# Predicted effects of nanobody mutations on binding to a Sphingomonas DUF6894 family protein

The target was a DUF6894 family protein from Sphingomonas, possibly one domain of a longer chain.

Target sequence: MERPPADVFFDAMPRFYIHLENGEGVLEDEVGRDCADEQAARKEAVCAGADIIADELKGGFSSVTVTLVIEDQDHVRLMQVPMTASIT

Starting nanobody, numbered sequentially along the chain: EVQLVESGGGLVQAGGSLRLSCAASGSISNVYNSRWYRQAPGKQRELVASIYSGGSTYYVDSVKGRFTISRDNAENTLYLQMNSLKPEDTAVYYCWDFALGGGFRRYWGQGTQVTVSS

Structure prediction before any mutation:
């Protein structure tokens, strides 16, 4: 007995938008990326924030704060990921 | 693969000026910040200047007041205006972008030589 076809023949991964906020404003992600779910999108945002922080610290800044804002494909805000680092 | 391409380097006498340009070989969207780095022979690469998408800038102390970083968003081109050049500014200059488009990627240029003679 064959398994019936799924209700959706093409599994599309959800699209998420990951915006960047800092003390100077918001850089909006106009392109987005496909992630398996909200937790995958959060992991990607954390990785991006870590890269930003690393680059800023290597550039001589001693304190860095950025916030990643994750929206779904309808631009509904799902979560914020505030990230900070400092060298004391 | 998108690459950054510098131009405008060359030989100049001390006290002179050069304007470096950096353009992408393709489309880069949502640039968060752009930087110029430089590397003199036998030395580590150092940050020279940064510009962020909101317009704020940072300069290393040795170039403040002499160098100006700017970005033309319509032409997607990064500039470094270098005035009052000194022999110690001699280096290969690299442009660098960090962009949210394409998955939070760093882009590097190949470098352009700047030589300041005394």
């Amino acid at each position: 007995m064959e398994r019936p076809p799924a209700d959706v023949f093409f599994d599309a991964m959800p699209r998420f938008y990951i915006h960047l906020e800092n003390g100077e404003g918001v850089l909006e992600d106009e392109v987005g990326r496909d992630c398996a779910d909200e937790q995958a999108a959060r992991k990607e945002a954390v990785c991006a924030g870590a890269d930003i922080i690393a680059d800023e610290l290597k550039g001589g800044f001693s304190s860095v704060t950025v916030t990643l804002v994750i929206e779904d494909q309808d631009h509904v805000r799902l979560m914020q990921v505030p990230m900070t680092a400092s060298i004391t | 693969e998108v690459q950054l391409v510098e131009s405008g380097g060359g030989l100049v006498q001390a006290g002179g000026s050069l304007r470096l340009s950096c353009a992408a070989s393709g489309s880069i969207s949502n640039v968060y910040n752009s930087r110029w780095y430089r590397q003199a022979p036998g030395k580590q690469r150092e940050l020279v200047a940064s510009i962020y998408s909101g317009g704020s800038t940072y300069y290393v102390d040795s170039v403040k007041g002499r160098f100006t970083i700017s970005r033309d968003n319509a032409e997607n081109t990064l500039y470094l205006q270098m005035n009052s050049l000194k022999p110690e500014d001699t280096a290969v200059y690299y442009c660098w972008d960090f962009a949210l488009g394409g998955g939070f990627r760093r882009y590097w240029g190949q470098g352009t030589q700047v030589t300041v003679s005394s």

Structures and binding outcomes alike were computed from modelled interfaces, and none was measured.

## 1. Y32L + Y52I

Y32L + Y52I on the target: probable impairment, so the starting design remained the template. In the template, Tyr32 in CDR1 packed against target Leu20, Leu27 and Ile52 and hydrogen-bonded to Asn22. Tyr52 in CDR2 packed against and hydrogen-bonded to target Glu56. The variant gave no reliable modelled pose, so its new contacts could not be read. Both mutations removed an aromatic ring and a hydroxyl, which may have cost packing and polar contacts together; their separate effects were not resolved.

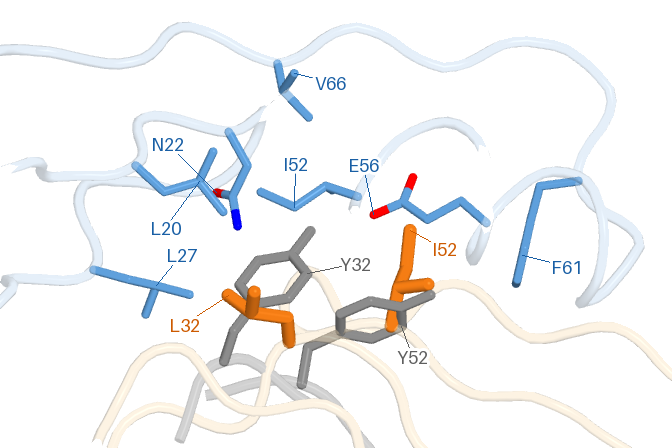
Y32L + Y52I near target Leu20, Asn22, Leu27, Ile52 and Glu56, with the old side chains in gray, the new ones in orange and the target's residues in blue. Dashes in these pictures mark polar contacts in a single prediction; the text counts only contacts that most of the models share.

## 2. Y52K + S56L

Given Y52K + S56L, the variant was expected to roughly equal the template, which was kept. Both positions lie in CDR2. Tyr52 had packed against and hydrogen-bonded to target Glu56; Lys52 formed a salt bridge with Glu56 and also packed against Phe61. Ser56 gave up its hydrogen bond to target Glu24, while Leu56 packed against Phe61. Elsewhere, Tyr32 exchanged its hydrogen bond to Asn22 for one to Glu56, but Asn33 and Arg35 lost their polar links to Glu56. The gains and losses plausibly offset each other.

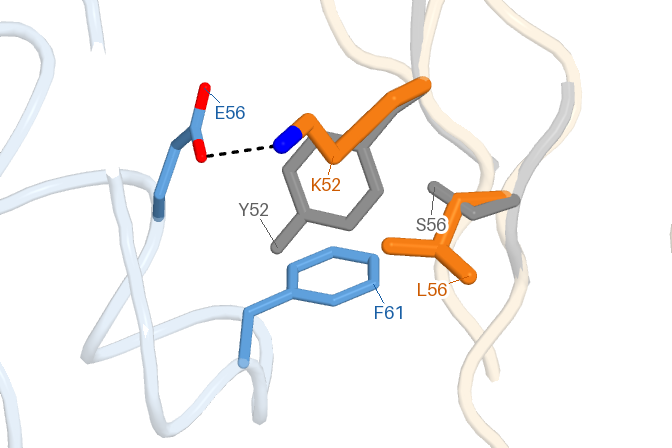
Y52K + S56L near target Glu56 and Phe61, with the old binder laid onto the new pose.

## 3. Y52F + R106K

Y52F + R106K vs. the template: predicted to be weaker, and not carried forward. Tyr52 had hydrogen-bonded to target Glu56 as well as packing against it. Arg106, in CDR3, had formed salt bridges with target Asp51 and Asp55 and packed against Asp51. Phe52 kept the ring but lost the hydroxyl, and Lys106 kept the positive charge in a different side chain. No dependable pose emerged, so the decline could not be assigned to either mutation. Loss of the Tyr52 hydroxyl was one possible contributor.

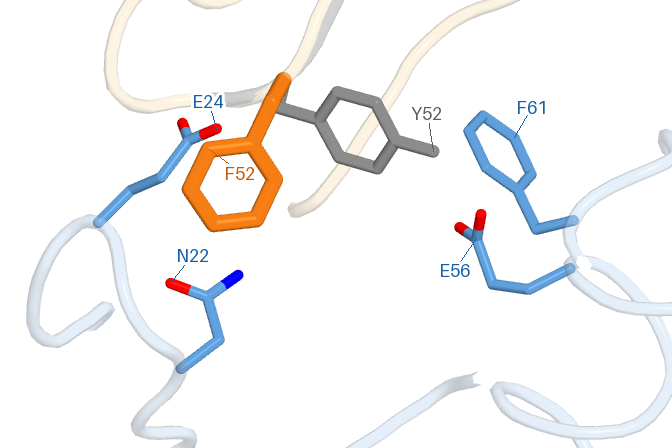
Y52F near target Asn22, Glu24, Glu56 and Phe61, with the variant laid onto the earlier design's pose.

## 4. Y52V + L100I

Binding to the target after Y52V + L100I: improved, tentatively, and the variant became the template. In CDR2, Val52 packed against target Phe61 in place of Tyr52's contacts with Glu56. In CDR3, Ile100 retained Leu100's packing against Leu20 and Leu27 and added Asp29. Ser29 gained a hydrogen bond to target Glu30. Tyr32 now packed against and hydrogen-bonded to Glu56, giving up its bond to Asn22, while Asn33 lost its bond to Glu56 and Arg35 its packing against Asp55. The hydrophobic match between Val52 and Phe61 may have helped, but the two mutations were not separated.

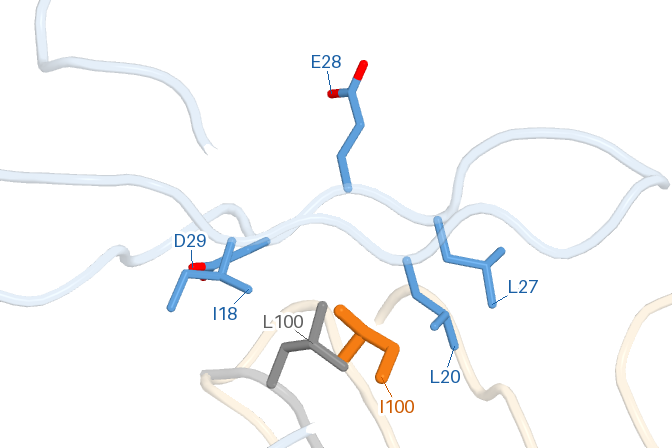
L100I near target Ile18, Leu20, Leu27, Glu28 and Asp29.

## 5. Y32A + V52W

Y32A + V52W on the target: probable impairment, and a large one, so the template stood. Tyr32 had packed against target Leu20, Asn22, Leu27, Ile52 and Glu56 and hydrogen-bonded to Glu56. Val52 had packed against Phe61. The variant yielded no trustworthy pose. Ala32 was too small to replace the tyrosine's broad contact, a likely part of the loss, although the much bulkier Trp52 could also have contributed.

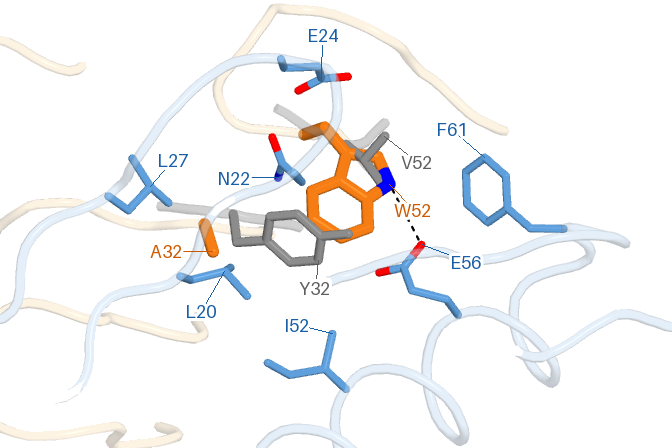
Y32A + V52W near target Leu20, Leu27, Ile52, Glu56 and Phe61.

## 6. F104M

Given F104M, the variant was expected to perform about as well as the template, and it was not adopted. Phe104, in CDR3, had packed against target Ile18, Ala48, Ile52 and Leu68. Met104 maintained the first three contacts and lost only Leu68. Both side chains are large and hydrophobic, which probably explains why the exchange made little difference.

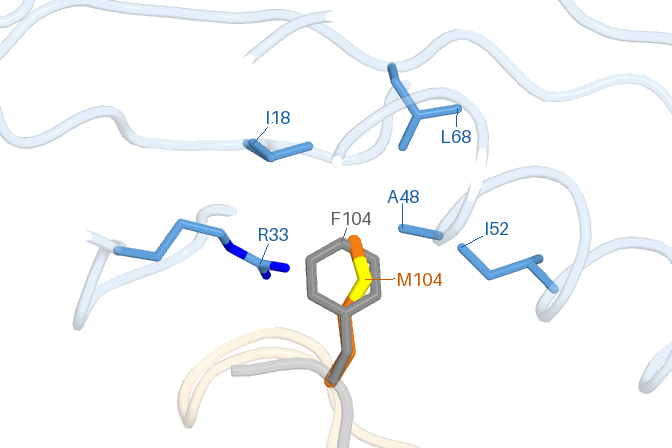
F104M near target Ile18, Ala48, Ile52 and Leu68.

## 7. F104T

F104T vs. the template: predicted to be weaker, leaving the template unchanged. Thr104 lost Phe104's packing against target Ile18, Ala48, Ile52 and Leu68, and instead hydrogen-bonded to and packed against Asp51. Ser56 gained a hydrogen bond to Glu24, and Phe98 packed against Asp51 and Asp55. However, contacts from Ser29 and the Gly101 backbone to Glu30 disappeared, as did Ile100's packing against Asp29. The small, polar threonine was probably a poor substitute in this hydrophobic pocket.

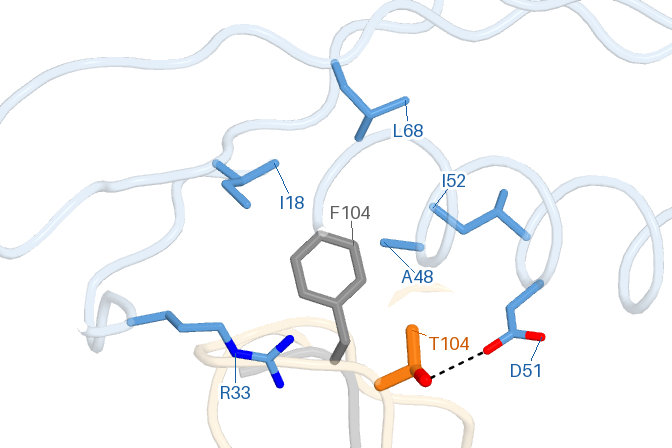
F104T near target Ile18, Ala48, Asp51, Ile52 and Leu68.

## 8. F104Y

Binding to the target after F104Y: improved by a large margin, tentatively, and the variant became the template. Tyr104 still packed against target Ile18, Ala48 and Ile52, though it no longer contacted Leu68. It also gained a side-chain hydrogen bond to the backbone of Ile18. With only this position altered, the likely advantage was a polar hydroxyl added to a ring that preserved most of the hydrophobic packing.

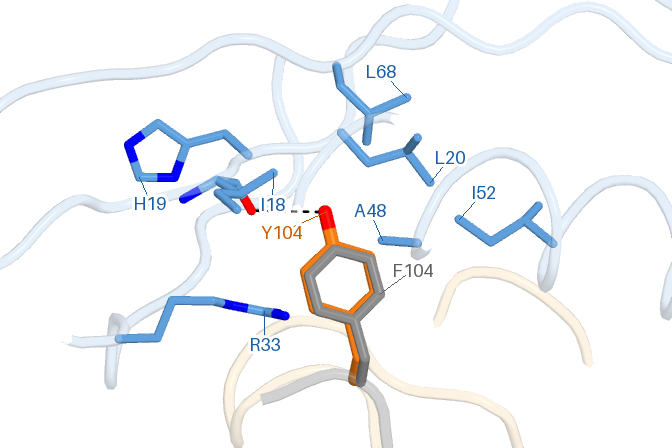
F104Y near target Ile18, Ala48, Ile52 and Leu68.

## 9. V52I + Y58F + G103K

V52I + Y58F + G103K on the target: probable impairment, again large, so the mutations were dropped. In CDR2, Val52 had packed against target Phe61, and Tyr58 against Gly60 and Phe61. Gly103, in CDR3, had made only slight contact with Asp29 and Val31. No reliable pose was obtained for the variant. The contacts therefore do not show which mutation was responsible, or whether the three acted together.

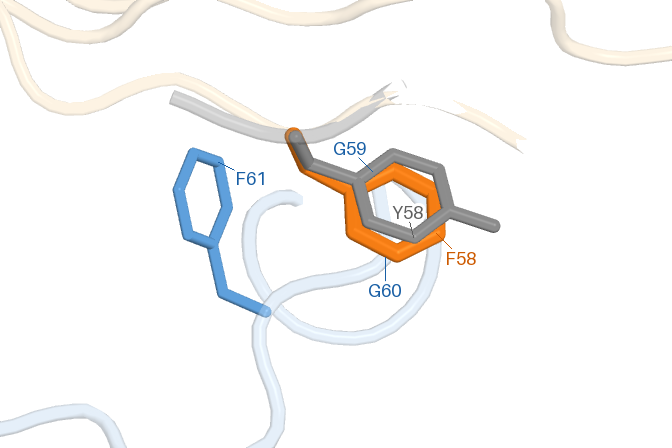
Y58F near target Gly59, Gly60 and Phe61.

## 10. R106E

Given R106E, the variant was expected to fall far short of the template, which was retained. Arg106 had formed a salt bridge with target Asp55. Glu106 had no lasting contact with the target. The mutation replaced a positive charge with a negative one beside the acidic residues Asp51 and Asp55, so charge repulsion, along with the lost salt bridge, was the likely cause.

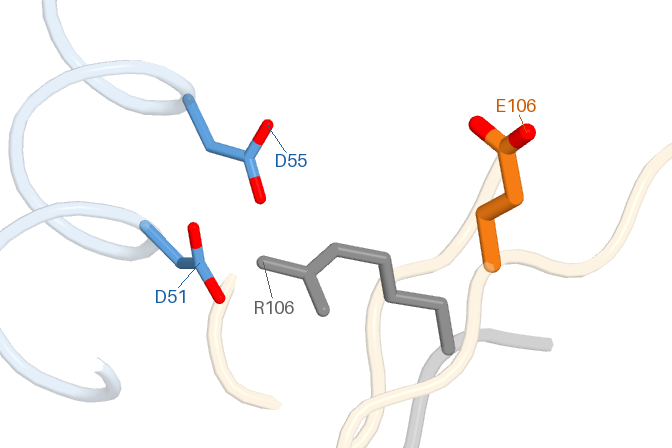
R106E near target Asp51 and Asp55.

## 11. Y104Q + R106L

Y104Q + R106L vs. the template: predicted to be much weaker, and not carried forward. Tyr104 had hydrogen-bonded to the backbone of target Ile18 and packed against Ile18, Ala48 and Ile52, while Arg106 had held its salt bridge with Asp55. The model offered no firm pose for the variant. Gln104 lacked the aromatic ring and Leu106 lacked the positive charge; either loss, or both, could account for the decline.

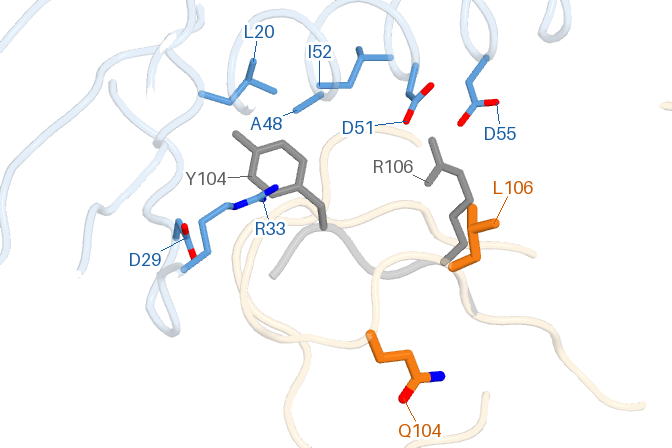
Y104Q + R106L near target Ala48, Asp51, Ile52 and Asp55, with the variant laid onto the earlier design's pose.

## 12. N30M

Binding to the target after N30M: reduced by a large margin, tentatively, so the template was kept. In CDR1, Asn30 had packed against target Leu27 and Glu28, with its side chain hydrogen-bonded to the backbone of Glu28. Met30 packed against both residues and Asp29, but lost that hydrogen bond. Arg35 gained packing against Gly59, and Trp96 against Asp55. Ser29 and the Gly101 backbone lost their hydrogen bonds to Glu30, and Ile100 its contact with Asp29. The extra packing by methionine probably could not compensate for the missing polar contacts.

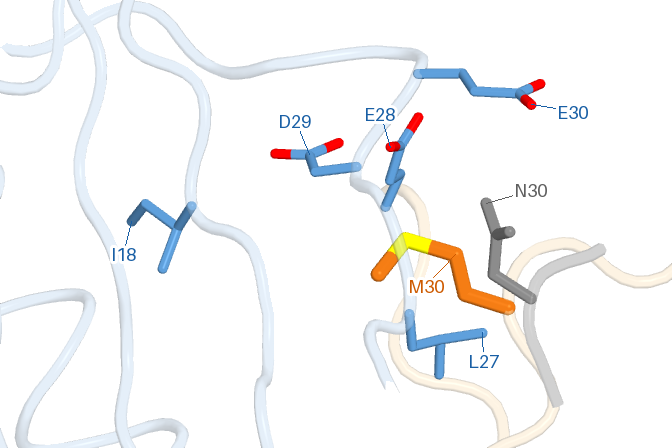
N30M near target Leu27, Glu28, Asp29 and Glu30, with the old binder laid onto the new pose.

## 13. S53M + Y58Q

S53M + Y58Q on the target: probable improvement, and the variant became the template. Both positions are in CDR2. Ser53 had made only marginal contact with target Asn22 and Leu27, whereas Met53 packed against both. Gln58 preserved Tyr58's packing against Gly60 and Phe61. The larger, hydrophobic Met53 may account for some of the gain, but the pair was not tested separately.

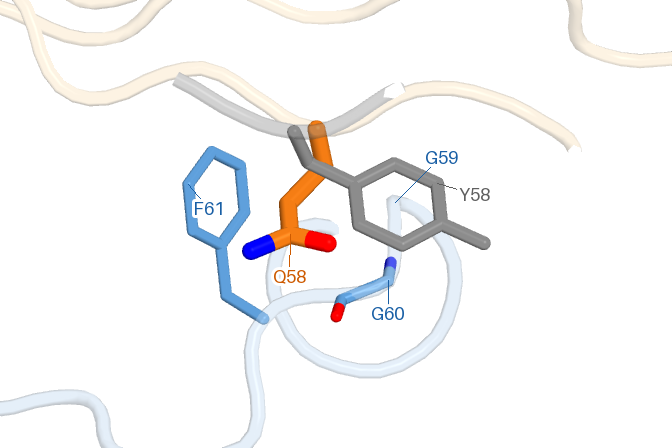
Y58Q near target Gly59, Gly60 and Phe61.

## 14. R35E + S56E

Given R35E + S56E, the variant was expected to fall far short of the template, which stayed in place. Arg35, in CDR1, had packed against target Asp55 and hydrogen-bonded to its backbone. Glu35 made only faint contact with Asp55 and Gly59. In CDR2, Glu56 packed against Phe61, where Ser56 had made minimal contact. Tyr104 also lost its packing against Ile52. Adding two negative charges near an acidic target surface may have been jointly unfavourable, though neither mutation was isolated.

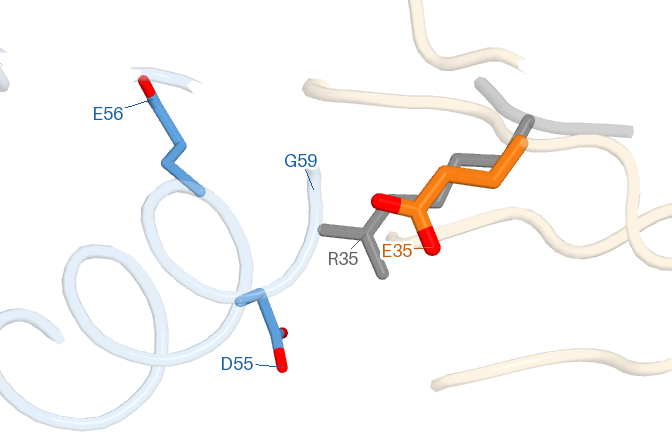
R35E near target Asp55, Glu56 and Gly59.

## 15. N33S + R35E + S50T

N33S + R35E + S50T vs. the template: predicted to be stronger, and adopted as the template. In CDR1, Asn33 had made slight contact with target Glu56, and Arg35 had packed against and hydrogen-bonded to the backbone of Asp55; Ser33 and Glu35 had no stable contacts. In CDR2, Thr50 retained Ser50's packing against Phe61 but lost its hydrogen bond to the backbone of Gly59. Ser56 gained packing against Phe61, while Tyr104 lost Ile52. These mostly reduced contacts do not explain the improvement, and no single mutation can be credited.

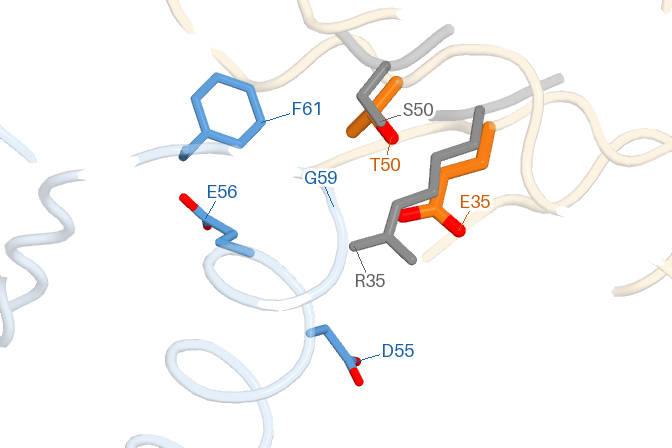
S50T + R35E near target Asp55, Glu56, Gly59 and Phe61.

## 16. M53S + I100L + Y104F

Binding to the target after M53S + I100L + Y104F: reduced by a large margin, tentatively, and the template was unchanged. Met53 had packed against target Asn22 and Leu27, with its backbone hydrogen-bonded to Asn22. Ile100 had packed against Leu20, Leu27 and Asp29. Tyr104 had hydrogen-bonded to the backbone of Ile18 and packed against Ile18, Ala48 and Leu68. The variant had no convincing pose. Loss of the Tyr104 hydroxyl was a plausible contributor, but the three effects could not be separated.

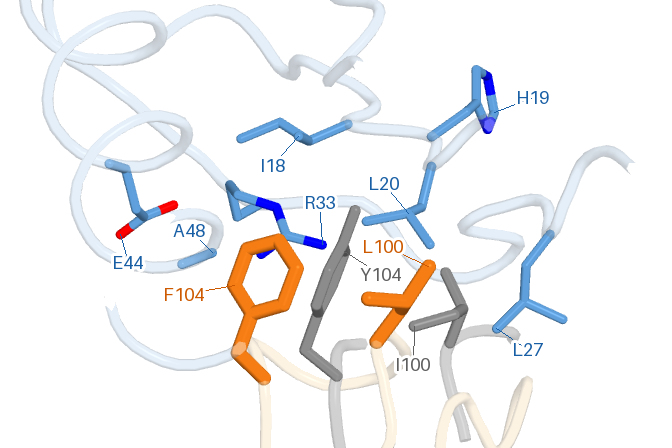
Y104F + I100L near target Ile18, Leu20, Leu27 and Ala48.

## Final design

The best design overall was the N33S + R35E + S50T variant, which also carried Y52V, L100I, F104Y, S53M and Y58Q. It was predicted to bind far better than the starting nanobody, with a confidently modelled interface.

Final nanobody: EVQLVESGGGLVQAGGSLRLSCAASGSISNVYSSEWYRQAPGKQRELVATIVMGGSTQYVDSVKGRFTISRDNAENTLYLQMNSLKPEDTAVYYCWDFAIGGGYRRYWGQGTQVTVSS

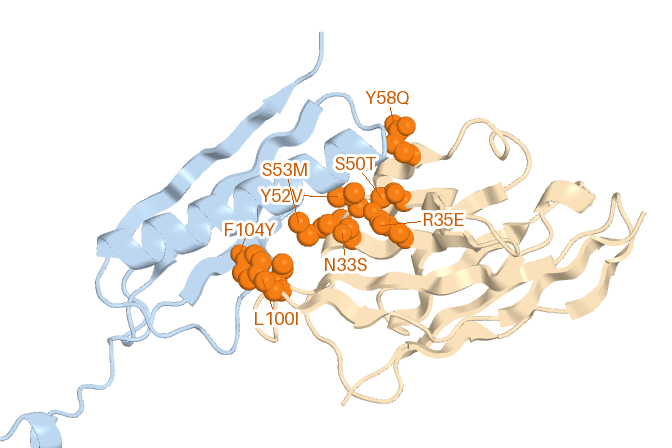
The whole final complex, with the target in pale blue, the binder in pale orange and the side chains that differ from the start as orange spheres.

## What this target wants from a binder

The predictions favor a large aromatic side chain with a hydroxyl at binder position 104, facing target Ile18 and Ala48. Tyrosine surpassed phenylalanine there, methionine merely matched phenylalanine, and threonine was weaker. Position 106 favors arginine, opposite target Asp55; glutamate alone was strongly unfavorable, while lysine and leucine appeared only in weaker combinations. Position 30 favors asparagine, whose polar contact with Glu28 was not replaced by methionine.

Other preferences are less certain because mutations were combined. Tyr32 spans Leu20, Leu27, Ile52 and Glu56, and both variants that replaced it were weaker. Val52, Met53 and Ile100 appeared in improved variants and supply hydrophobic contact with Phe61, Leu27 and Leu20. Gln58 was compatible with improvement. Glu35 occurred in both a much weaker and a stronger variant, so its own effect remains open.

Overall, the predictions favor hydrophobic packing framed by well-placed polar contacts, with positive charge facing Asp55. They advise against small polar residues at position 104, negative charge at position 106 and the loss of asparagine at position 30.